The target is a phosphotyrosine protein phosphatase I domain-containing protein from Bacilli.

Target sequence: MRHILFVCTGNTCRSPMAAAILKNKALEGIEVKSAGIFATNGSDASEHAKQVLENNQISCSHRSQPLTGAEVDWADLILTMTGSHKSVIQQHFPQAVEKVFTLKEFSGSGAFDLDVIDPFGGSMMEYEETFRELQQLIDKVIGKINE

Starting minibinder sequence: SRREELLEYFREYLDDEEFEEFKEFFEKYIGNEELAEVFFRIIADDGDGPEQPRRMFDQMKIFFER

In silico complex, binder last:
């Protein structure tokens, strides 16, 4: 069983969408969670995130949670939306250094831009663009974890 | 410096008593410019975290203490 944890700031936009996308693949031996650096406990995903997932026939049952040592320890792989998320996790949870990557870096998407930009406060179009980016990145992640 | 900028951000929104509490926390956990830079970027760049500085301070305490 491989435990995969997606991390963003609030755990209401990017990481819930990423987690839902990977969960929807229904891969054997994969469990998926998400958390946020500055997340409250129990918040719903944003309405635009839920709508984008629904438009793509992906179910979403999400309640936000803060990133704690318990979730860090649960994870076999931690995939962050930004380099800043990666850096703060590495500095506060040094035991996680070998298992934390940005999503873009782990997927091998390129050297120029390591961040998935937060669509919060944006239009449905911005959320759809973020969703498409996450889809492509997660497809590459699946290829790597199957090697 | 990023440490000074982060302190000034919270000074504008916390009352005197709350800010003294924050300063003690800040000295304990934000011990270098590199970590201050990272937190400043998260606060400045991401909108899906807490909007109110006191709520953000509460979440920082959870992150560092749990």
């Amino acid at each position: 069983m491989r435990h995969i944890l997606f991390v963003c700031t609030g755990n209401t936009c990017r990481s819930p969408m990423a987690a839902a996308i990977l969960k929807n693949k229904a891969l054997e031996g994969i469990e998926v969670k998400s958390a946020g650096i500055f997340a409250t406990n129990g918040s719903d995903a944003s309405e635009h995130a839920k709508q984008v997932l629904e438009n793509n026939q992906i179910s979403c049952s999400h309640r936000s949670q803060p990133l704690t040592g318990a979730e860090v320890d649960w994870a076999d792989l931690i995939l962050t939306m930004t380099g800043s998320h990666k850096s703060v996790i590495q500095q506060h949870f040094p035991q996680a250094v070998e298992k934390v990557f940005t999503l873009k870096e782990f997927s091998g998407s390129g050297a120029f831009d390591l961040d998935v930009i937060d669509p919060f406060g944006g239009s449905m179009m911005e959320y759809e663009e973020t969703f498409r980016e996450l889809q492509q990145l997660i497809d590459k992640v699946i290829g790597k974890i199957n090697e | 410096s990023r440490r000074e900028e982060l302190l000034e951000y919270f000074r504008e929104y916390l009352d005197d008593e709350e800010f003294e509490e924050f300063k003690e926390f800040f000295e304990k956990y934000i011990g270098n410019e590199e970590l201050a830079e990272v937190f400043f970027r998260i606060i400045a760049d991401d909108g899906d975290g807490p909007e109110q500085p006191r709520r953000m301070f509460d979440q920082m305490k959870i992150f560092f203490e749990r």

Every structure and binding outcome described here comes from computation, and none from experiment.

## Design 1: D46A/D48E

The model says D46A/D48E weakens the interface. In the starting binder, our first template, both loop aspartates form salt bridges with target R14. D46 also hydrogen-bonds to target T9 and H85, and D48 to the backbone of target G10. The variant has no reliable pose. Disrupting this polar network probably explains the loss, though either change could be responsible.

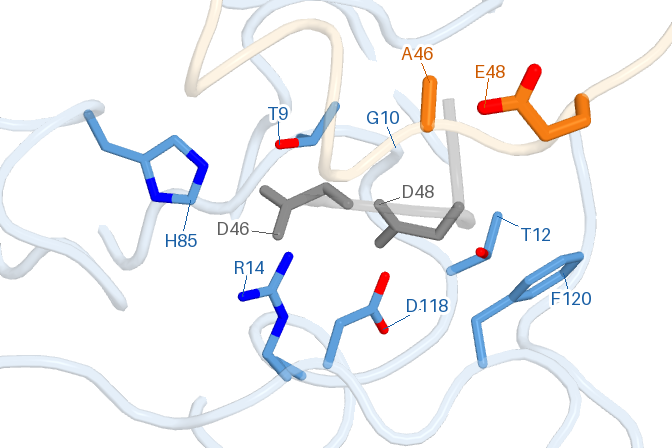
D46A/D48E laid onto the template's pose near target T9, G10, R14 and H85, with old side chains gray, new ones orange and target residues blue. Here and below, any dashes link polar atoms that lie close in one sampled model; the discussion ignores those that don't recur across predictions.

## Design 2: F63N

The binder is changed by F63N, and predicted binding suffers. F63, in binder helix 4, rests against target I37, V88, H92 and F93. A small, polar asparagine likely suits this mostly hydrophobic patch poorly, although the variant cannot be placed with confidence. The template keeps F63.

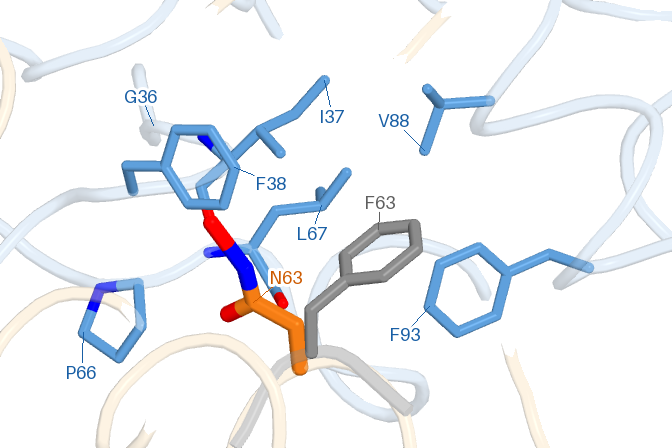
F63N with target I37, F38, V88 and F93.

## Design 3: F64L

With F64L included, the binder is expected to underperform the template. Binder F64 lies against target H92 and makes a backbone hydrogen bond to it. No dependable pose emerges for the variant, but since leucine is also hydrophobic, the ring's size or flat shape may matter. F64 stays.

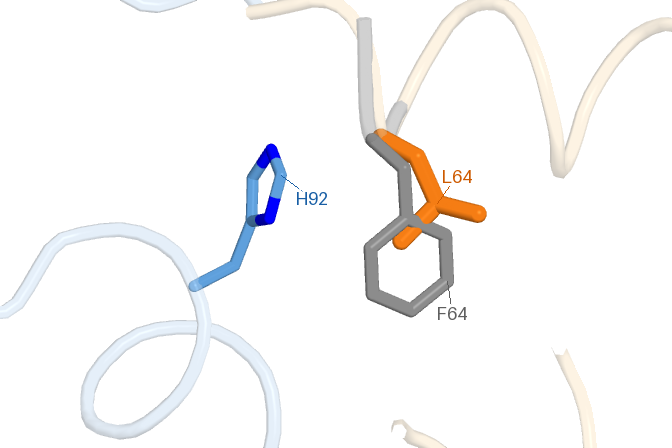
F64L beside target H92.

## Design 4: I43V/F63W

Note that I43V/F63W greatly weakens predicted affinity, so neither change is kept. Binder I43 only grazes target F38, whereas F63 is closely surrounded. Tryptophan may be too bulky for that site, but with paired changes and an uncertain pose, this remains an inference.

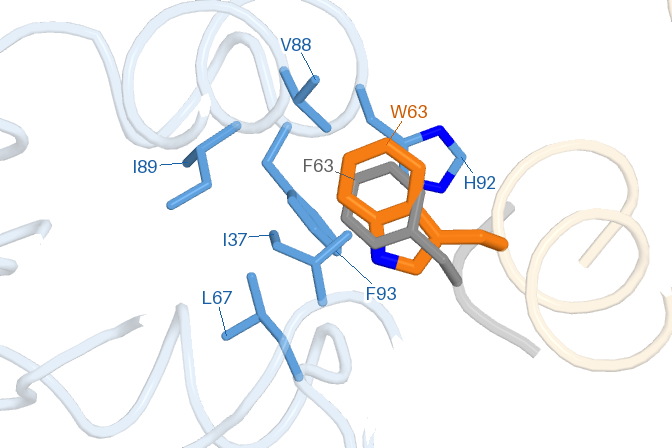
F63W among target I37, V88, H92 and F93.

## Design 5: R41E/I43T

For this binder, R41E/I43T hinders modelled binding. Both positions lie in helix 3, where R41 just brushes target S84 and I43 target F38. Such faint contacts do not explain the loss, and the variant gives no trustworthy pose. The template is unchanged.

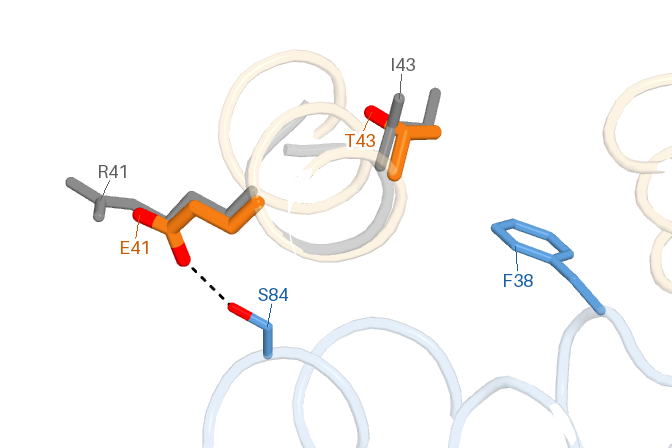
R41E/I43T with target F38 and S84.

## Design 6: D46G/F63E

According to the model, D46G/F63E severely weakens the interface and leaves the pose unresolved. Glycine removes the carboxylate that pairs with target R14, while glutamate puts a charge where a ring meets target I37, V88 and F93. Either could be costly, and both are discarded.

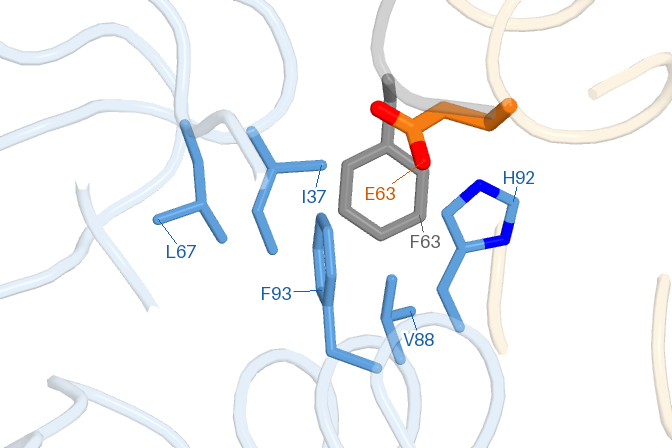
F63E among target I37, V88, H92 and F93.

## Design 7: V38A

The binder takes on V38A, and predicted binding improves. In helix 3, V38 contacts target S84 and S87, while alanine keeps only S84. Nearby, binder N32 gains a hydrogen bond to target Q91, and binder E34 and L35 settle against target Q91 and V88, respectively. Binder Q59 loses its contact with target T40. The smaller side chain plausibly lets the facing helices fit together better. This design becomes the template.

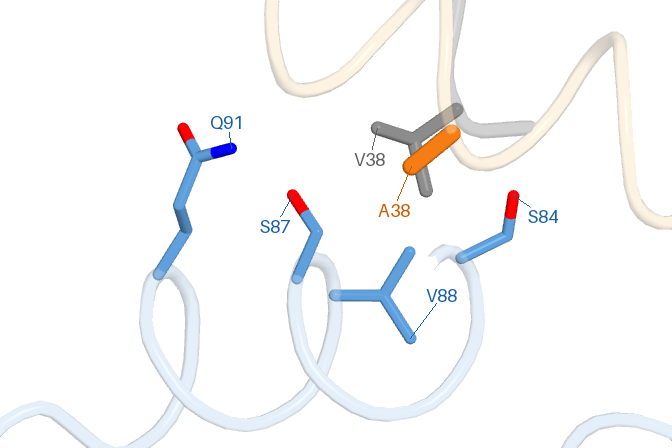
V38A facing target S84, S87, V88 and Q91.

## Design 8: F64A

As long as it carries F64A, the binder is predicted to fall far behind the template. Alanine hardly reaches target H92, losing both the packing and the backbone hydrogen bond. Packing also disappears between binder E34 and target Q91, and between binder D48 and target D118. The ring seems to help seat the binder, and it is retained.

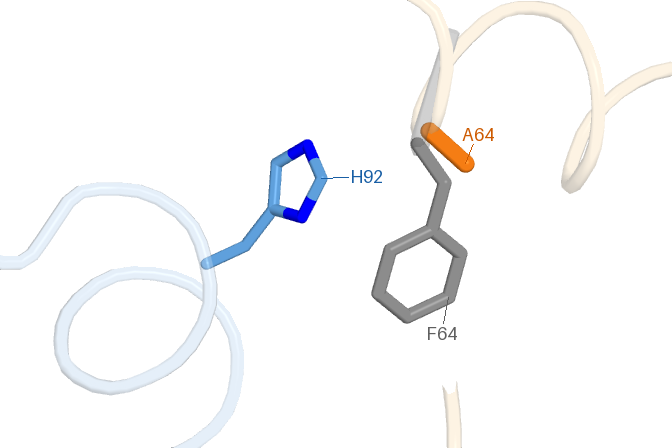
F64A beside target H92.

## Design 9: G49A/F64W

G49A/F64W lowers computed affinity. W64 still leans on target H92 but lacks the backbone hydrogen bond. In the binder's loop, G49 skims target T9, G10 and F38, whereas A49 skims only T9. Binder I42 also loses target V88, and I43 loses target F38. A larger ring or a stiffer loop could be to blame, and neither is carried forward.

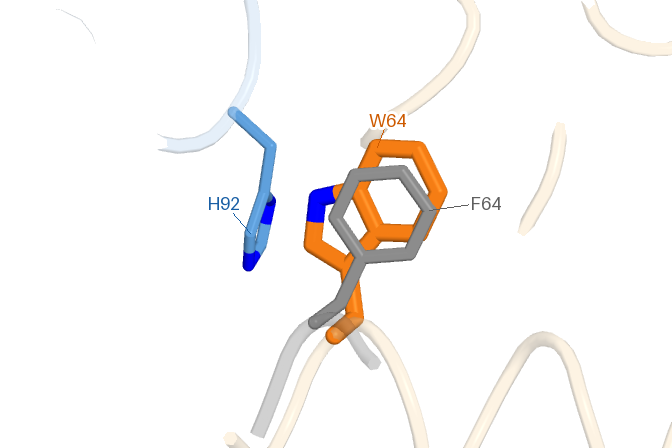
F64W beside target H92.

## Design 10: F39T/E51R

For this binder, F39T/E51R helps predicted binding. In helix 3, F39 touches target F38 and V88, while threonine keeps only F38. Loop position 51 shows no steady contact on either side of this comparison.

Binder F63 and F64 now reach target F38, and Q59 regains target T40, although binder I43, D48 and R66 each lose some packing. Removing the ring at 39 may make room for helix 4, but the effect cannot be separated from the charge reversal at 51. Both changes enter the template.

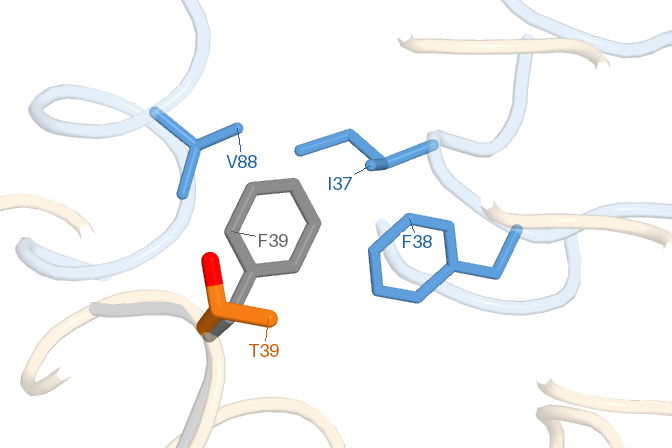
F39T with target I37, F38 and V88.

## Design 11: E34Q/R66Q

With E34Q/R66Q in place, the binder is expected to outbind the template. At the binder's C-terminus, R66 makes only glancing contact with target G69. Q66 hydrogen-bonds to the backbone of target L67 and G69, nestles against T68 and F93, and adds a backbone hydrogen bond to H92. An amide can both donate and accept hydrogen bonds, which suits an exposed loop backbone.

Binder Q34, meanwhile, touches target Q91 more lightly than E34 does. The contacts point toward position 66, but neither change is tested alone. The template adopts both.

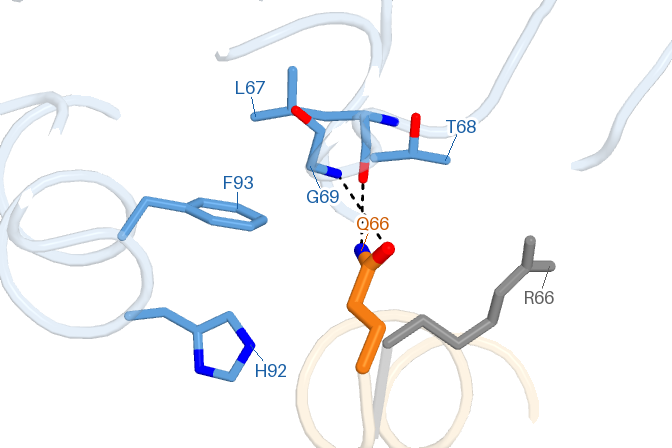
R66Q with target L67, T68, G69, H92 and F93.

## Design 12: F63L/Q66E

The model finds that F63L/Q66E weakens the interface. L63 holds on to target F38, H92 and F93 but no longer reaches I37 or V88. E66 loses the glutamine's hydrogen bonds and merely brushes target H92. Leucine may underfill its site, and glutamate's side chain cannot donate hydrogen bonds as the amide does. The pair is dropped.

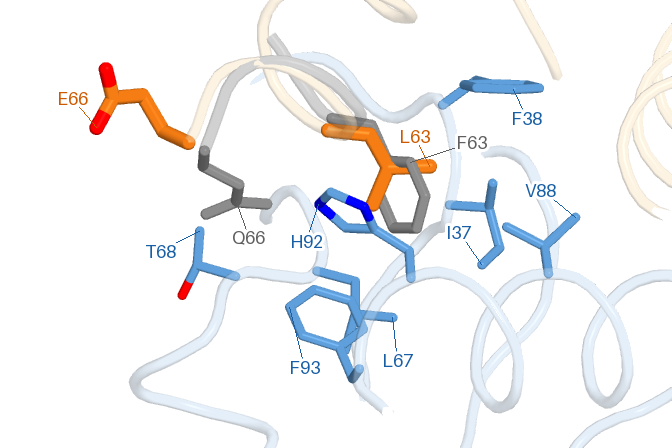
F63L/Q66E with target I37, F38, L67, V88, H92 and F93.

## Design 13: Q59N

Changing the binder by Q59N has about no net effect on predicted binding. In helix 4, Q59 lies against target F38 and T40. The shorter asparagine hydrogen-bonds to T40 and the F38 backbone, and binder F64 gains target V88. However, binder D48, P50 and Q66 lose packing against target G10, F38 and F93, respectively. Gains and losses appear to cancel, and the template keeps Q59.

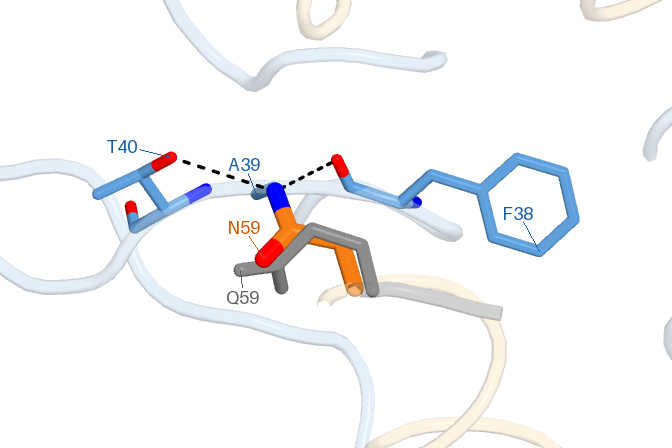
Q59N beside target F38, A39 and T40.

## Design 14: F64Y/Q66R

Note that F64Y/Q66R sharply reduces predicted affinity. Y64 keeps contact with target F38 and H92 and makes a backbone hydrogen bond to H92. R66 retains only packing against target T68. The lost hydrogen bonds at 66 are the visible explanation, though a cost from tyrosine's hydroxyl cannot be excluded. The template stands.

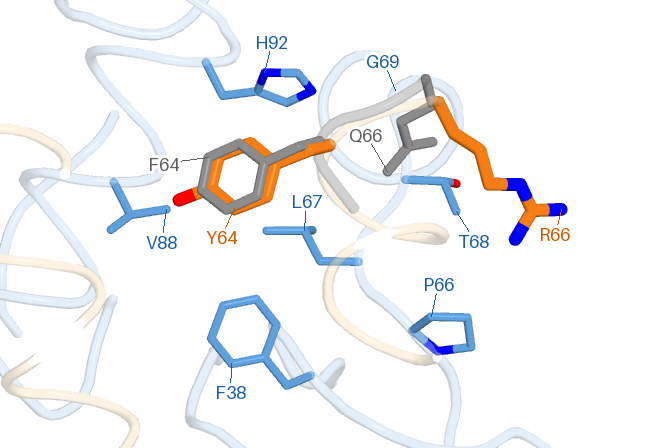
F64Y/Q66R with target F38, L67, T68, G69 and H92.

## Design 15: P50G

In this binder, P50G hinders computed binding. Loop residue P50 sits against target F38, whereas glycine makes no lasting contact, and nearby binder D48 loses its packing against target G10. Proline probably supplies both a nonpolar surface and stiffness for the acidic loop, and it stays.

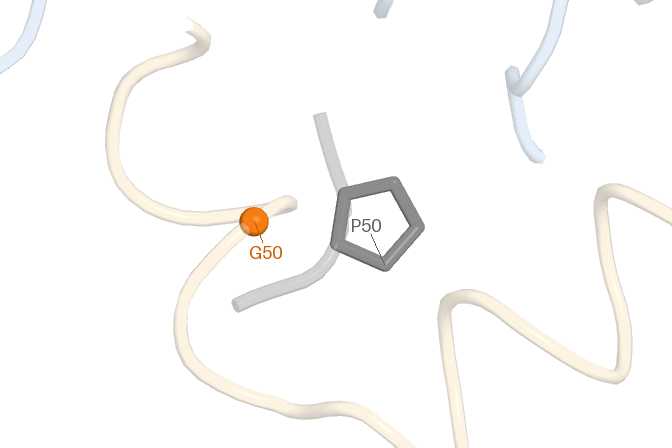
P50G, with the old binder laid onto the new pose and no target residue close enough to draw.

## Design 16: F63E

The model says F63E greatly weakens the interface, and no reliable pose remains. In the current template, F63 is surrounded by target I37, F38, V88, H92 and F93. Made alone, the change shows that glutamate here is enough for a large predicted loss, likely because it removes ring packing and brings charge into a nonpolar site. It is not kept.

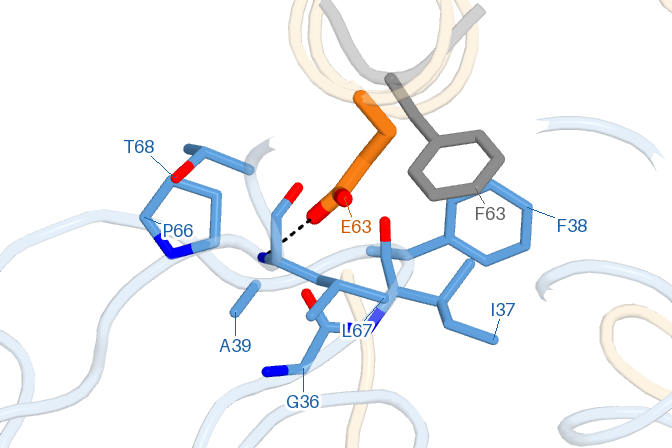
F63E with target I37, F38, P66 and L67.

## Design 17: N32S/G47N

The binder is changed by N32S/G47N, and predicted binding stays about level. Both loop positions keep their roles: S32 still hydrogen-bonds to target Q91, and N47 preserves the backbone hydrogen bond to target D118. N47 also meets target F120, and binder L35 adds a backbone hydrogen bond to target Q91, without evident benefit. The template is unchanged.

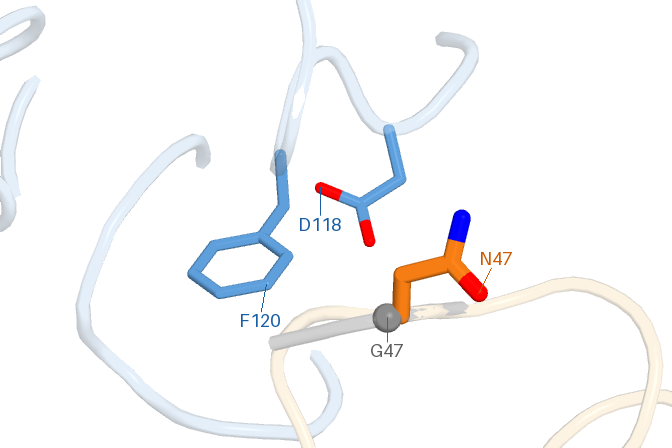
G47N beside target D118 and F120.

## What the predictions favor

The best overall is design 11, which carries E34Q/V38A/F39T/E51R/R66Q. It has a confidently modelled interface and is predicted to bind far better than the starting binder.

Final sequence: SRREELLEYFREYLDDEEFEEFKEFFEKYIGNEQLAEATFRIIADDGDGPRQPRRMFDQMKIFFEQ

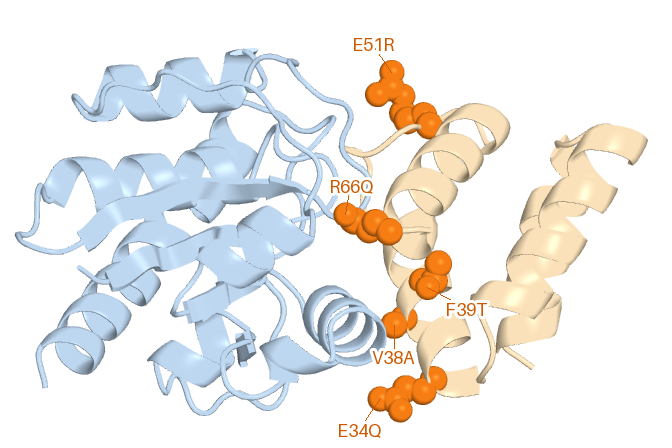
The final complex, with the target pale blue, the binder pale orange and the side chains that differ from the start as orange spheres.

The predictions favor a binder that joins an acidic loop to a hydrophobic face. In the loop, they favor aspartates at 46 and 48 to engage target R14, and proline at 50 against target F38. Binder R51 also reaches target F120 in the final model. On the hydrophobic face, binder I42, M56 and M60 gather around target F38, though these positions are untested. Phenylalanine is preferred at both 63 and 64, where every replacement tried, alone or paired, fares worse.

Around this core, the predictions favor a small alanine at binder position 38, threonine at 39 together with arginine at 51, and glutamines at 34 and 66, the latter bonding to the target's loop backbone. Positions 32, 47 and 59 tolerate the neutral polar alternatives tried. They disfavor stripping the loop's acidic contacts, glycine at 50, a polar or charged residue at 63, a smaller side chain at 64 and, probably, a charged replacement for the amide at 66.